# An antibody Fv against the aromatic face of a DNA-binding transcriptional repressor

A lone tryptophan marks the site on this target, a DNA-binding transcriptional repressor. It lies among phenylalanines on a surface of beta strands, bordered by loops that carry polar and charged side chains.

Target sequence: MATGTVKWFNSTKGFGFIQPDNGGQDVFVHISAVERAGLSTLNEGQKVNYEIEQDRRTGKSSAGSLSKAG

The binder is an antibody Fv, with a heavy and a light variable domain.

Starting design: VH: QVQLVQSGAEVKKPGSSVKVSCKASGGTSGYAAINWVRQAPGQGLEWMGGILTYLDSTNYAQKFQGRVTITADKSTSTAYMELSSLRSEDTAVYYCAREPLGGSSDDKAIDVWGQGTTVTVSS VL: QSVLTQPPSASGTPGQRVTISCSGSSSIMGRNKINWYQQLPGTAPKLLIYDDNKRPSGVPDRFSGSKSGTSASLAISGLQSEDEADYYCAAWDSRLLATVFGGGIKLTVL

The predicted pose of the binder on its target:
């Protein structure tokens, strides 16, 4: 379980980025993960909990298991 | 004002590979994608794939999956598209094109195009 | 056949208003925004309209876009000889993170 702040999210483009609270590289988030969490969008500055998920075929990481935080 | 400058024309034999470069200059900060679009003679535009240069995250059109590799070198602001196992039907002009990404009200679709790179595949 | 369908050609005379169409399935047209590109002969494409109806700076206001149901339109008022070009509609598919282009339409100014 990681925490971060939504840096930006564009629902028209279908993705965005989360800035991790502990620093490091921003984490990609796809709109499908947002919808699986029962959310319609994410907003700049929103605090979220997430897990790093990896696509087993490509090894690429993204945010999943999203929930609102704090 | 972003400008995209592509590498020069290529003549290739069937079965070989081509790697086209796309250097961005005049840059903007923030998130962008570099898209690769080709156009065979007398044909329309065909999206091949793209890369989110910030994270090296790539997407490819299904038609090109397995033959195309798109990479980026952030230190030189250059993206690359490599197409392998070339065939005569791969003869086309290959464009790179920038798509700004961000939360601003001025997000645009693909807004800047390179000049194009002609790739000719013949024996 | 592309997912977005455009007639292959259209024509008009200087000063006319012409409308260039683009159609697709209800799923692609209802879910996604439509962009329009102009390609003058021998040149790279140029963005004319994004997000159905928005015009980037530097594009004259005689170019306008709209979308209704399964159809999108690019309108060109006050047609000029330099508007002779190929015009492409395109959609960004937010689920696939991929761009789809229409087949293009050649506009001739007579």
């Amino acid at each position: 379980m990681a925490t971060g702040t939504v840096k930006w999210f564009n629902s028209t483009k279908g993705f965005g980025f989360i800035q991790p609270d502990n620093g490091g590289q921003d984490v990609f988030v796809h709109i499908s993960a947002v919808e699986r969490a029962g959310l319609s969008t994410l907003n700049e500055g929103q605090k979220v909990n997430y897990e790093i998920e990896q696509d087993r075929r490509t090894g690429k990481s993204s945010a999943g298991s999203l929930s609102k935080a704090g | 004002q972003v400008q995209l400058v592509q590498s020069g024309a290529e003549v290739k034999k069937p079965g070989s590979s081509v790697k086209v470069s796309c250097k961005a200059s005049g840059g903007t900060s923030g998130y962008a994608a570099i898209n690769w679009v080709r156009q065979a003679p007398g044909q329309g535009l065909e999206w091949m794939g793209g890369i989110l240069t910030y994270l090296d995250s790539t997407n490819y059109a299904q038609k090109f999956q397995g033959r195309v590799t798109i990479t980026a070198d952030k230190s030189t602001s250059t993206a690359y598209m490599e197409l392998s196992s070339l065939r005569s039907e791969d003869t086309a002009v290959y464009y790179c094109a920038r798509e700004p990404l961000g939360g601003s009200s001025d997000d645009k679709a693909i807004d800047v195009w390179g000049q194009g790179t002609t790739v000719t595949v013949s024996s | 056949q592309s997912v977005l369908t455009q007639p292959p050609s259209a024509s008009g005379t200087p000063g006319q208003r012409v409308t260039i169409s683009c159609s697709g399935s209800s799923s692609i047209m209802g879910r996604n925004k439509i962009n329009w590109y102009q390609q003058l002969p021998g040149t790279a494409p140029k963005l004319l309209i994004y997000d159905d109806n928005k015009r980037p700076s530097g594009v004259p206001d005689r170019f306008s876009g709209s979308k209704s149901g399964t159809s999108a339109s690019l309108a060109i008022s006050g047609l000029q000889s330099e508007d002779e070009a190929d015009y492409y509609c395109a959609a960004w598919d937010s689920r696939l993170l991929a761009t789809v282009f229409g087949g293009g339409i050649k506009l001739t100014v007579l």

Residues are numbered sequentially along each chain, not by an antibody scheme. All structures and shifts in binding described here are computed, not measured. Each trial makes a variant of the current lead, initially the starting design, and is compared with that lead.

## CDR-L3 and the heavy-chain loops

Q: What happens with heavy S57T + light R95K, in CDR-H2 and CDR-L3?

A: The pair is predicted to be tolerated, and the starting design remains the current lead. Heavy Ser57 only grazes target Lys60, and Thr57 has no lasting contact. Light Arg95 forms a salt bridge with target Glu35 and a backbone hydrogen bond to target His30, whereas Lys95 merely brushes His30. Hydrogen bonds from heavy Tyr54 to target Asp26 and from the heavy Thr58 backbone to target Lys60 also disappear, suggesting that these polar links contribute little.

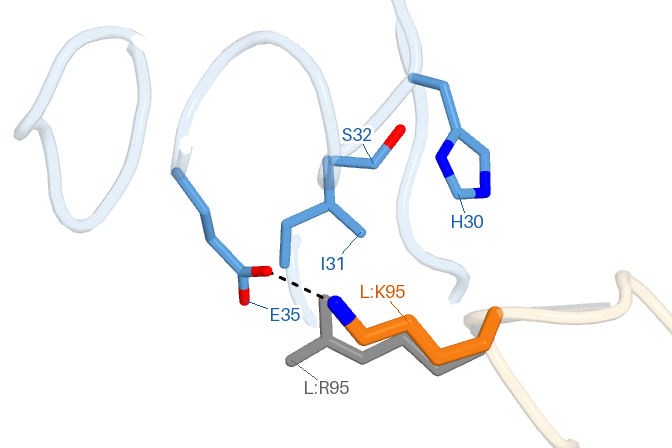
Light R95K is shown with the old side chain in gray, the new one in orange, and target His30, Ile31, Ser32 and Glu35 in blue. Dashes in these pictures mark polar contacts in a single prediction; the text follows the consensus of the predictions, so the two can differ.

Q: How does heavy Y31L + light L97F fare, in CDR-H1 and CDR-L3?

A: This variant is a poorer predicted binder and is set aside. Heavy Tyr31 lies against target Lys7, Trp8 and Phe17 and hydrogen-bonds to Lys7 and Asp26, while light Leu97 nestles against target Phe15, Phe28 and His30. The variant cannot be placed reliably, so its contacts are unknown. Losing the tyrosine's ring and hydroxyl could be responsible, as could crowding by the larger phenylalanine.

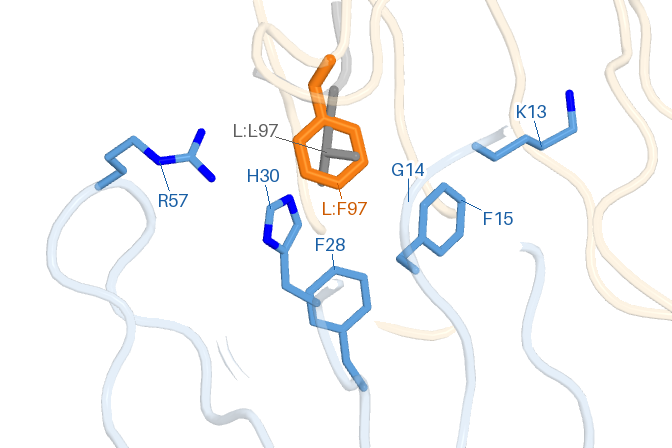
Light L97F is shown with target residues including Phe15, Phe28 and His30.

## CDR-H2 and the polar rim

Q: What does heavy L55I do in CDR-H2?

A: The predicted effect is neutral, so the current lead stands. Heavy Leu55 rests on target Phe17, Gln25 and Phe28. Isoleucine, equally hydrophobic but branched closer to the backbone, lets go of Gln25 and still reaches the rings, which appears sufficient in this setting.

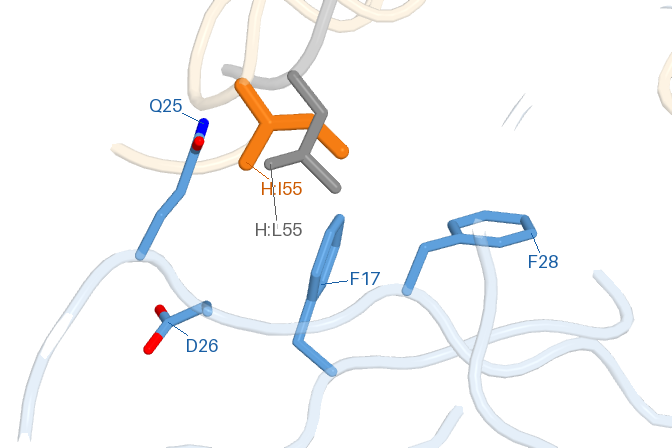
Heavy L55I appears beside target Phe17, Gln25, Asp26 and Phe28.

Q: What follows from altering charges in CDR-H2 and CDR-H3 with heavy Y54R + K108E?

A: Predicted binding is about the same, and neither change is kept. Heavy Tyr54 touches and hydrogen-bonds to target Asp26, but Arg54 finds no steady partner, despite a charge that could suit the aspartate. Heavy Lys108 makes a backbone hydrogen bond to target Lys13, which Glu108 only skims. Placing opposite charges near each other does not ensure a salt bridge.

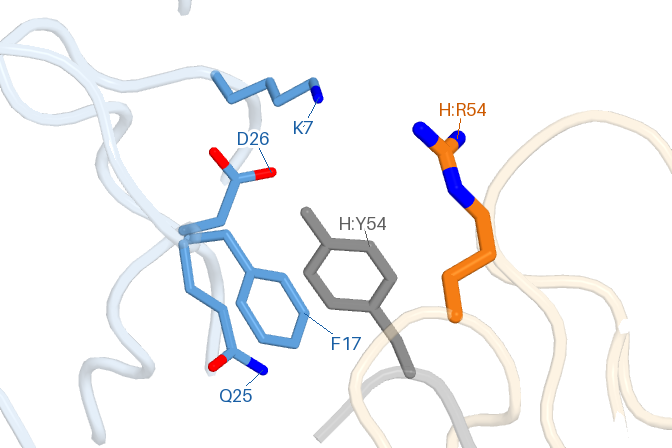
Heavy Y54R is drawn with target Lys7, Phe17, Gln25 and Asp26.

Q: And heavy Y54H + S57E, both in CDR-H2?

A: These changes are predicted to be tolerated, leaving the current lead in place. Heavy His54 gives up the tyrosine's hold on target Asp26 without settling elsewhere. Heavy Glu57 brushes target Phe28 and Lys60, much as serine brushes Lys60, and the backbone bond from heavy Lys108 to target Lys13 lapses. The link between heavy position 54 and target Asp26 again looks dispensable.

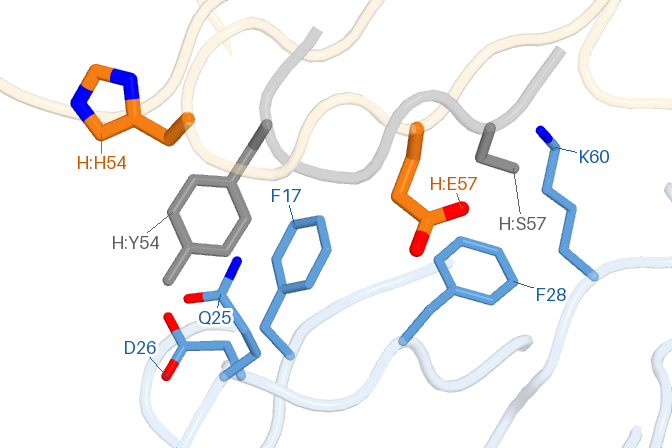
Heavy Y54H + S57E is shown with target Phe17, Gln25, Asp26, Phe28 and Lys60.

## CDR-L3 and CDR-H1

Q: What does light R95K do by itself?

A: Its predicted effect is neutral, and arginine stays. Light Lys95 retains the positive charge but loses the salt bridge to target Glu35 and the backbone bond to target His30, which it now scarcely reaches. Possibly water competes well for these partners, leaving the bonds little net value.

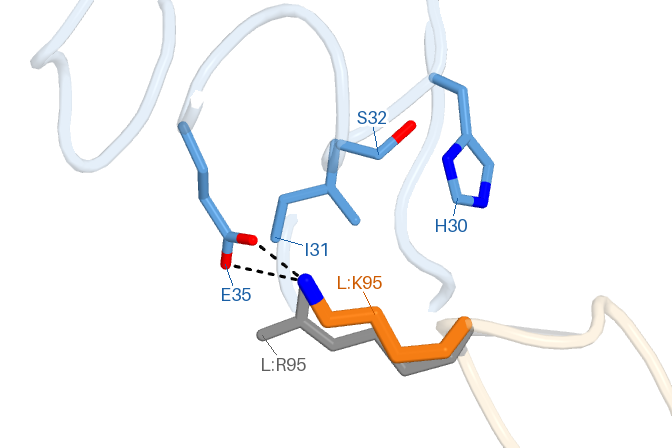
Light R95K appears with target His30, Ile31, Ser32 and Glu35.

Q: What comes of heavy Y31M + light W92E, which replaces aromatic residues in CDR-H1 and CDR-L3?

A: The pair is predicted to be severely damaging and is dropped. In the current lead, heavy Tyr31 engages target Lys7, Trp8, Phe17 and Asp26, while light Trp92 lies along target Lys13 and hydrogen-bonds to its backbone. The variant yields no trustworthy bound arrangement. Flexible methionine and charged glutamate may be poor substitutes for broad, flat rings, though their separate costs are unknown.

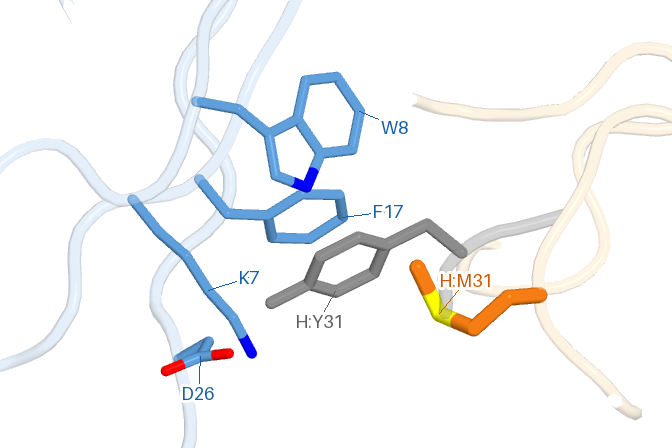
Heavy Y31M is drawn with target Lys7, Trp8, Phe17 and Asp26.

## CDR-H3 and CDR-H2 over the aromatic strands

Q: How does CDR-H3 respond to heavy L101H + D107N?

A: The pair is predicted to be tolerated but is not carried forward. Heavy His101 covers target Trp8 and Phe15 as leucine does, so a compact ring can apparently fill this space. Heavy Asn107 loses the aspartate's faint contact with target Asn10. The backbone hydrogen bond to target Lys60 passes from heavy Thr58 to heavy Asp56.

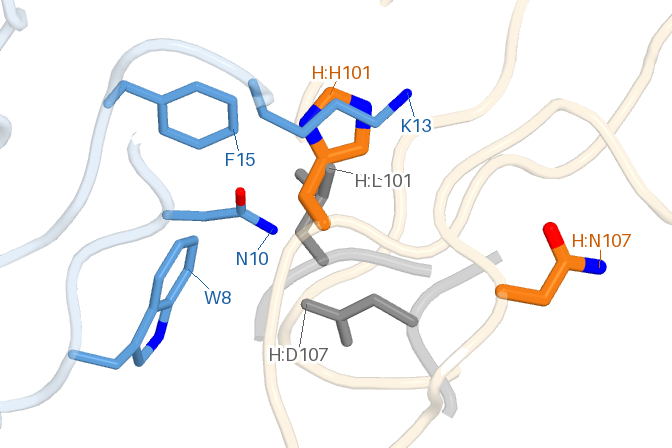
Heavy L101H + D107N is shown with target Trp8, Asn10, Lys13 and Phe15.

Q: What if heavy G102E adds a side chain to CDR-H3?

A: Predicted binding hardly moves, and the current lead is unchanged. Heavy Glu102 leans on target Trp8, which glycine only grazes, and heavy Ser104 and Ser105 gain backbone bonds to target Asn10. Heavy Tyr54 redirects its hydrogen bond to the backbone of target Asp26. However, heavy Leu101 leaves target Trp8 and heavy Leu52 leaves target Phe15, so gains and losses may cancel.

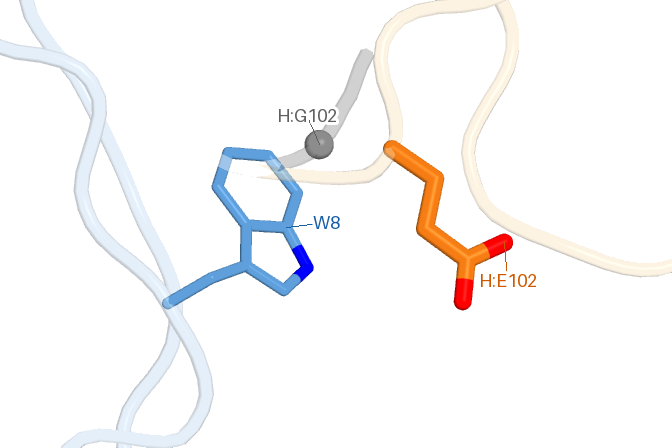
Heavy G102E appears beside target Trp8.

Q: What is the effect of heavy L52W + T58E in CDR-H2?

A: The predicted effect is neutral, and neither change is adopted. Heavy Leu52 contacts target Phe15 and Phe28, while the larger Trp52 meets only Phe15. Heavy Glu58 trades threonine's backbone bond to target Lys60 for a glancing touch, and heavy Tyr54 no longer rests against target Asp26. The added bulk reaches no new partner.

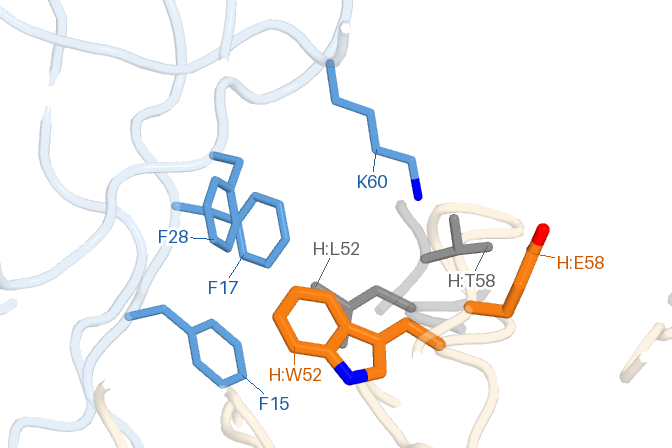
Heavy L52W + T58E is drawn with target Phe15, Phe17, Phe28 and Lys60.

Q: What happens when heavy Y54F removes a hydroxyl from CDR-H2?

A: The variant is a better predicted binder and becomes the current lead. Whereas heavy Tyr54 engages target Asp26, Phe54 settles against target Phe15 and Phe17. Without its hydroxyl, the ring probably suits this nonpolar patch, a contact that neither arginine nor histidine establishes. That seems to outweigh the contacts lost between heavy Leu52 and target Phe15 and between heavy Leu101 and target Trp8.

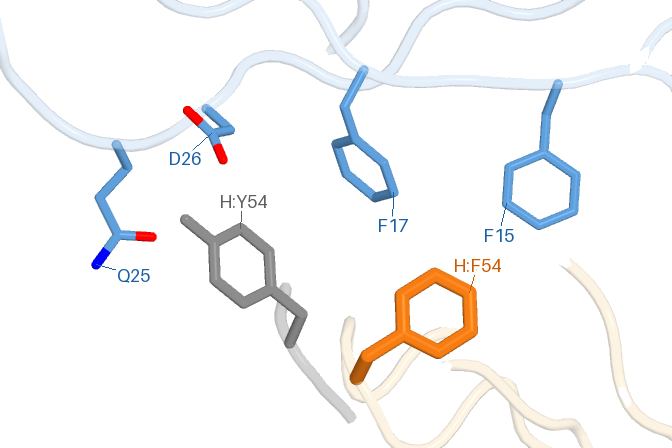
Heavy Y54F is shown with target Phe15, Phe17, Gln25 and Asp26.

Q: How does heavy L101Y fare in CDR-H3?

A: It is predicted to impair binding, so leucine stays. Heavy Leu101 now touches target Lys13 and Phe15, while Tyr101 lies on Trp8 and Phe15. Heavy Leu52 regains target Phe15, but heavy Phe54 loses it. Since the smaller histidine is tolerated in the starting design, the trouble may be that tyrosine's bulk displaces a useful neighbor.

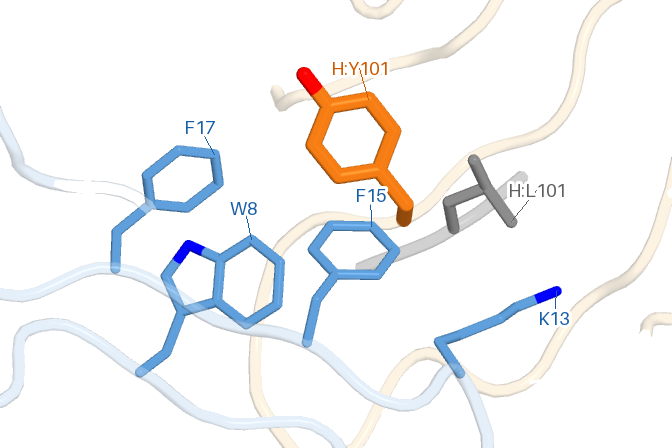
Heavy L101Y appears with target Trp8, Lys13, Phe15 and Phe17.

## The margins of the interface

Q: What does light S94A + R95K do in CDR-L3?

A: The pair is predicted to be tolerated, and the current lead holds. Light Ala94 preserves serine's hydrogen bond to target His30, as befits a bond made by the backbone. Light Lys95 again gives up arginine's bonds to target His30 and Glu35, and light Leu97 slips off target Phe28. This edge appears forgiving.

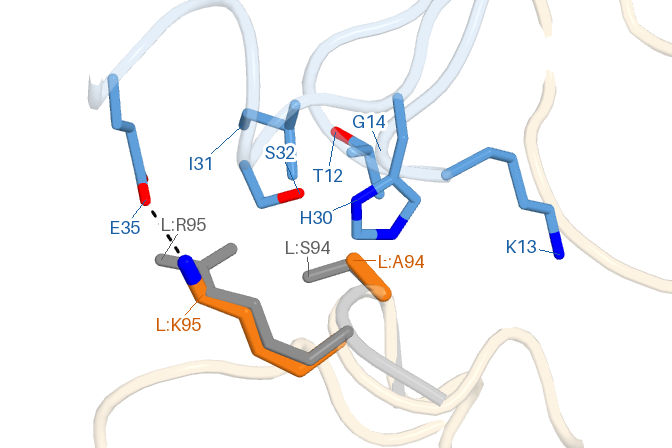
Light S94A + R95K is drawn with target residues including Lys13, His30 and Glu35.

Q: What comes of heavy A32V + D107K, in CDR-H1 and CDR-H3?

A: The pair is predicted to be highly advantageous, and both changes join the current lead. Heavy position 32 has no steady target contact before or after, and heavy Lys107 lacks even the aspartate's faint touch on target Asn10. The binder shifts, however. Heavy Tyr31 gains a hydrogen bond to target Asp26, heavy Leu52 meets target Phe15, and light Trp92 reaches target Thr12. Light Trp92 releases the backbone of target Lys13, and light Ser94 and Arg95 lose their backbone bonds to target His30.

Direct contacts do not explain the gain. Valine's bulk or the reversed charge might reshape the loops, but neither change can be credited alone.

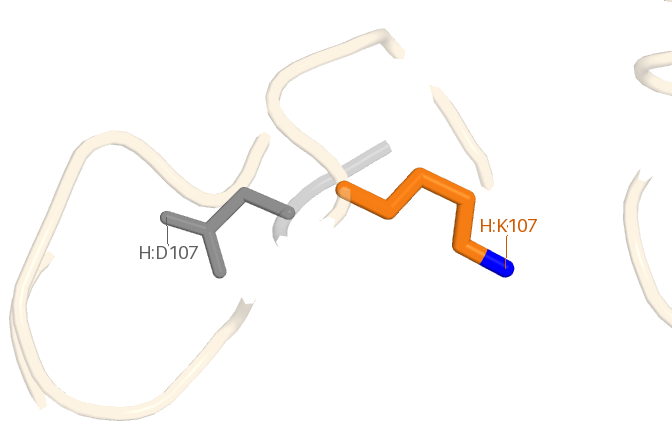
Heavy D107K is shown with the old binder laid onto the new pose and no target residue near enough to draw.

## Heavy-chain contacts with the strands and the lysine loop

Q: What does heavy L55I do in CDR-H2 of this current lead?

A: Here it gives a far poorer predicted binder and is rejected. Heavy Leu55 spans target Phe17 and Phe28, but Ile55 reaches only Phe17. As the binder moves, heavy Phe54 leaves target Phe15 and Phe17, and light Trp92 leaves target Thr12. Heavy Lys108 meets target Asn10, and hydrogen bonds return from light Trp92 to target Lys13 and from light Ser94 to target His30, evidently without compensating. Because the same change is neutral in the starting design, side-chain shape seems to matter more in this rearranged interface.

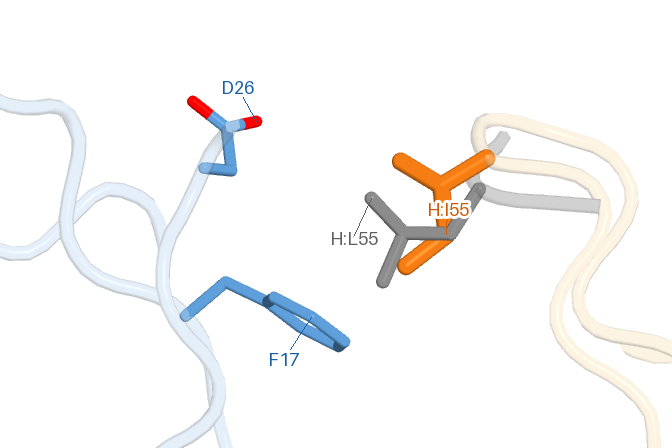
Heavy L55I appears with target Phe17 and Asp26, the old binder superimposed on the new pose.

Q: What if heavy E99Q removes a charge from CDR-H3?

A: The predicted effect is strongly negative, and glutamate is retained. Heavy Glu99 forms a salt bridge with target Lys13, while the similarly sized but neutral Gln99 has no stable partner. The binder repositions, and the backbones of heavy Leu101, Gly102 and Ser105 bond to that lysine instead. Heavy Tyr31 loses its bond to target Asp26, heavy Leu101 its backbone bond to target Asn10, and heavy Leu52 its contact with target Phe15. The charge pair probably anchors the wider arrangement.

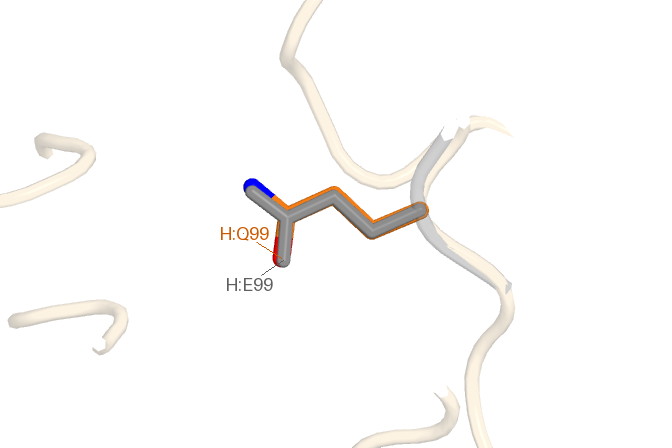
Heavy E99Q is shown with the old binder overlaid on the new pose and no target residue within drawing distance.

## CDR-L1

Q: How does light K33P fare in CDR-L1?

A: It is predicted to improve binding and enters the current lead. Light Lys33 makes no lasting contact, whereas Pro33 sits against target Thr12. Proline's compact nonpolar ring may suit the threonine's methyl group, and its restricted backbone may also steady the loop.

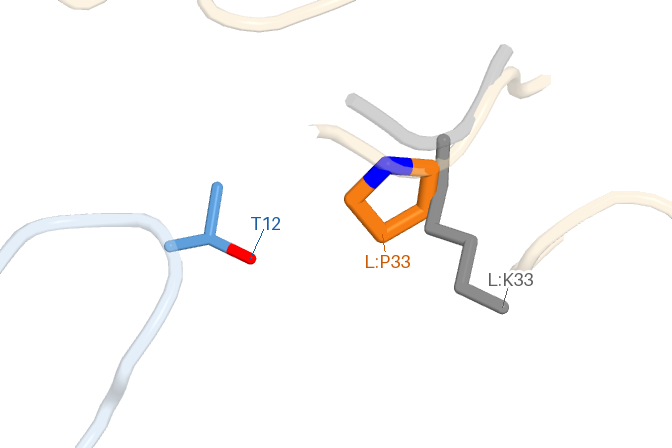
Light K33P is drawn beside target Thr12.

## The whole interface

The best design overall carries heavy A32V + Y54F + D107K and light K33P. It is a far better predicted binder than the starting design, and its interface is modelled with confidence.

Final design: VH: QVQLVQSGAEVKKPGSSVKVSCKASGGTSGYVAINWVRQAPGQGLEWMGGILTFLDSTNYAQKFQGRVTITADKSTSTAYMELSSLRSEDTAVYYCAREPLGGSSDKKAIDVWGQGTTVTVSS VL: QSVLTQPPSASGTPGQRVTISCSGSSSIMGRNPINWYQQLPGTAPKLLIYDDNKRPSGVPDRFSGSKSGTSASLAISGLQSEDEADYYCAAWDSRLLATVFGGGIKLTVL

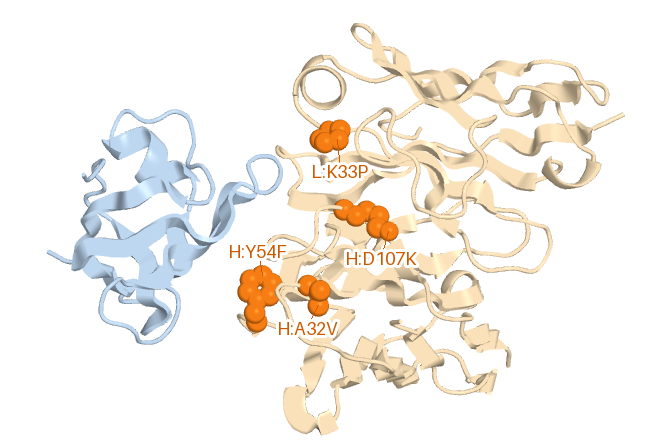
The final complex shows the target in pale blue and the binder in pale orange, with side chains that differ from the start as orange spheres.

The predictions favor a fitted hydrophobic cover for the target's aromatic strands: phenylalanine at heavy 54 over target Phe15 and Phe17, leucine at heavy 55 across target Phe17 and Phe28, and a medium-sized side chain at heavy 101 against target Trp8 and Phe15. For the target's loop, they favor an acidic heavy Glu99 opposite Lys13 and light Pro33 against Thr12. Heavy Val32 and Lys107 are favored as a pair. The rings of heavy Tyr31, on target Trp8, and light Trp92, on target Thr12 and Lys13, also look worth keeping, though that evidence comes from paired changes.

Polar contacts at heavy 57, 58 and 108 and light 94 and 95 appear to leave room for variation. The predictions argue against neutralizing heavy Glu99, enlarging heavy Leu101 to tyrosine, or replacing heavy Leu55 with isoleucine once the surrounding loops adopt this arrangement.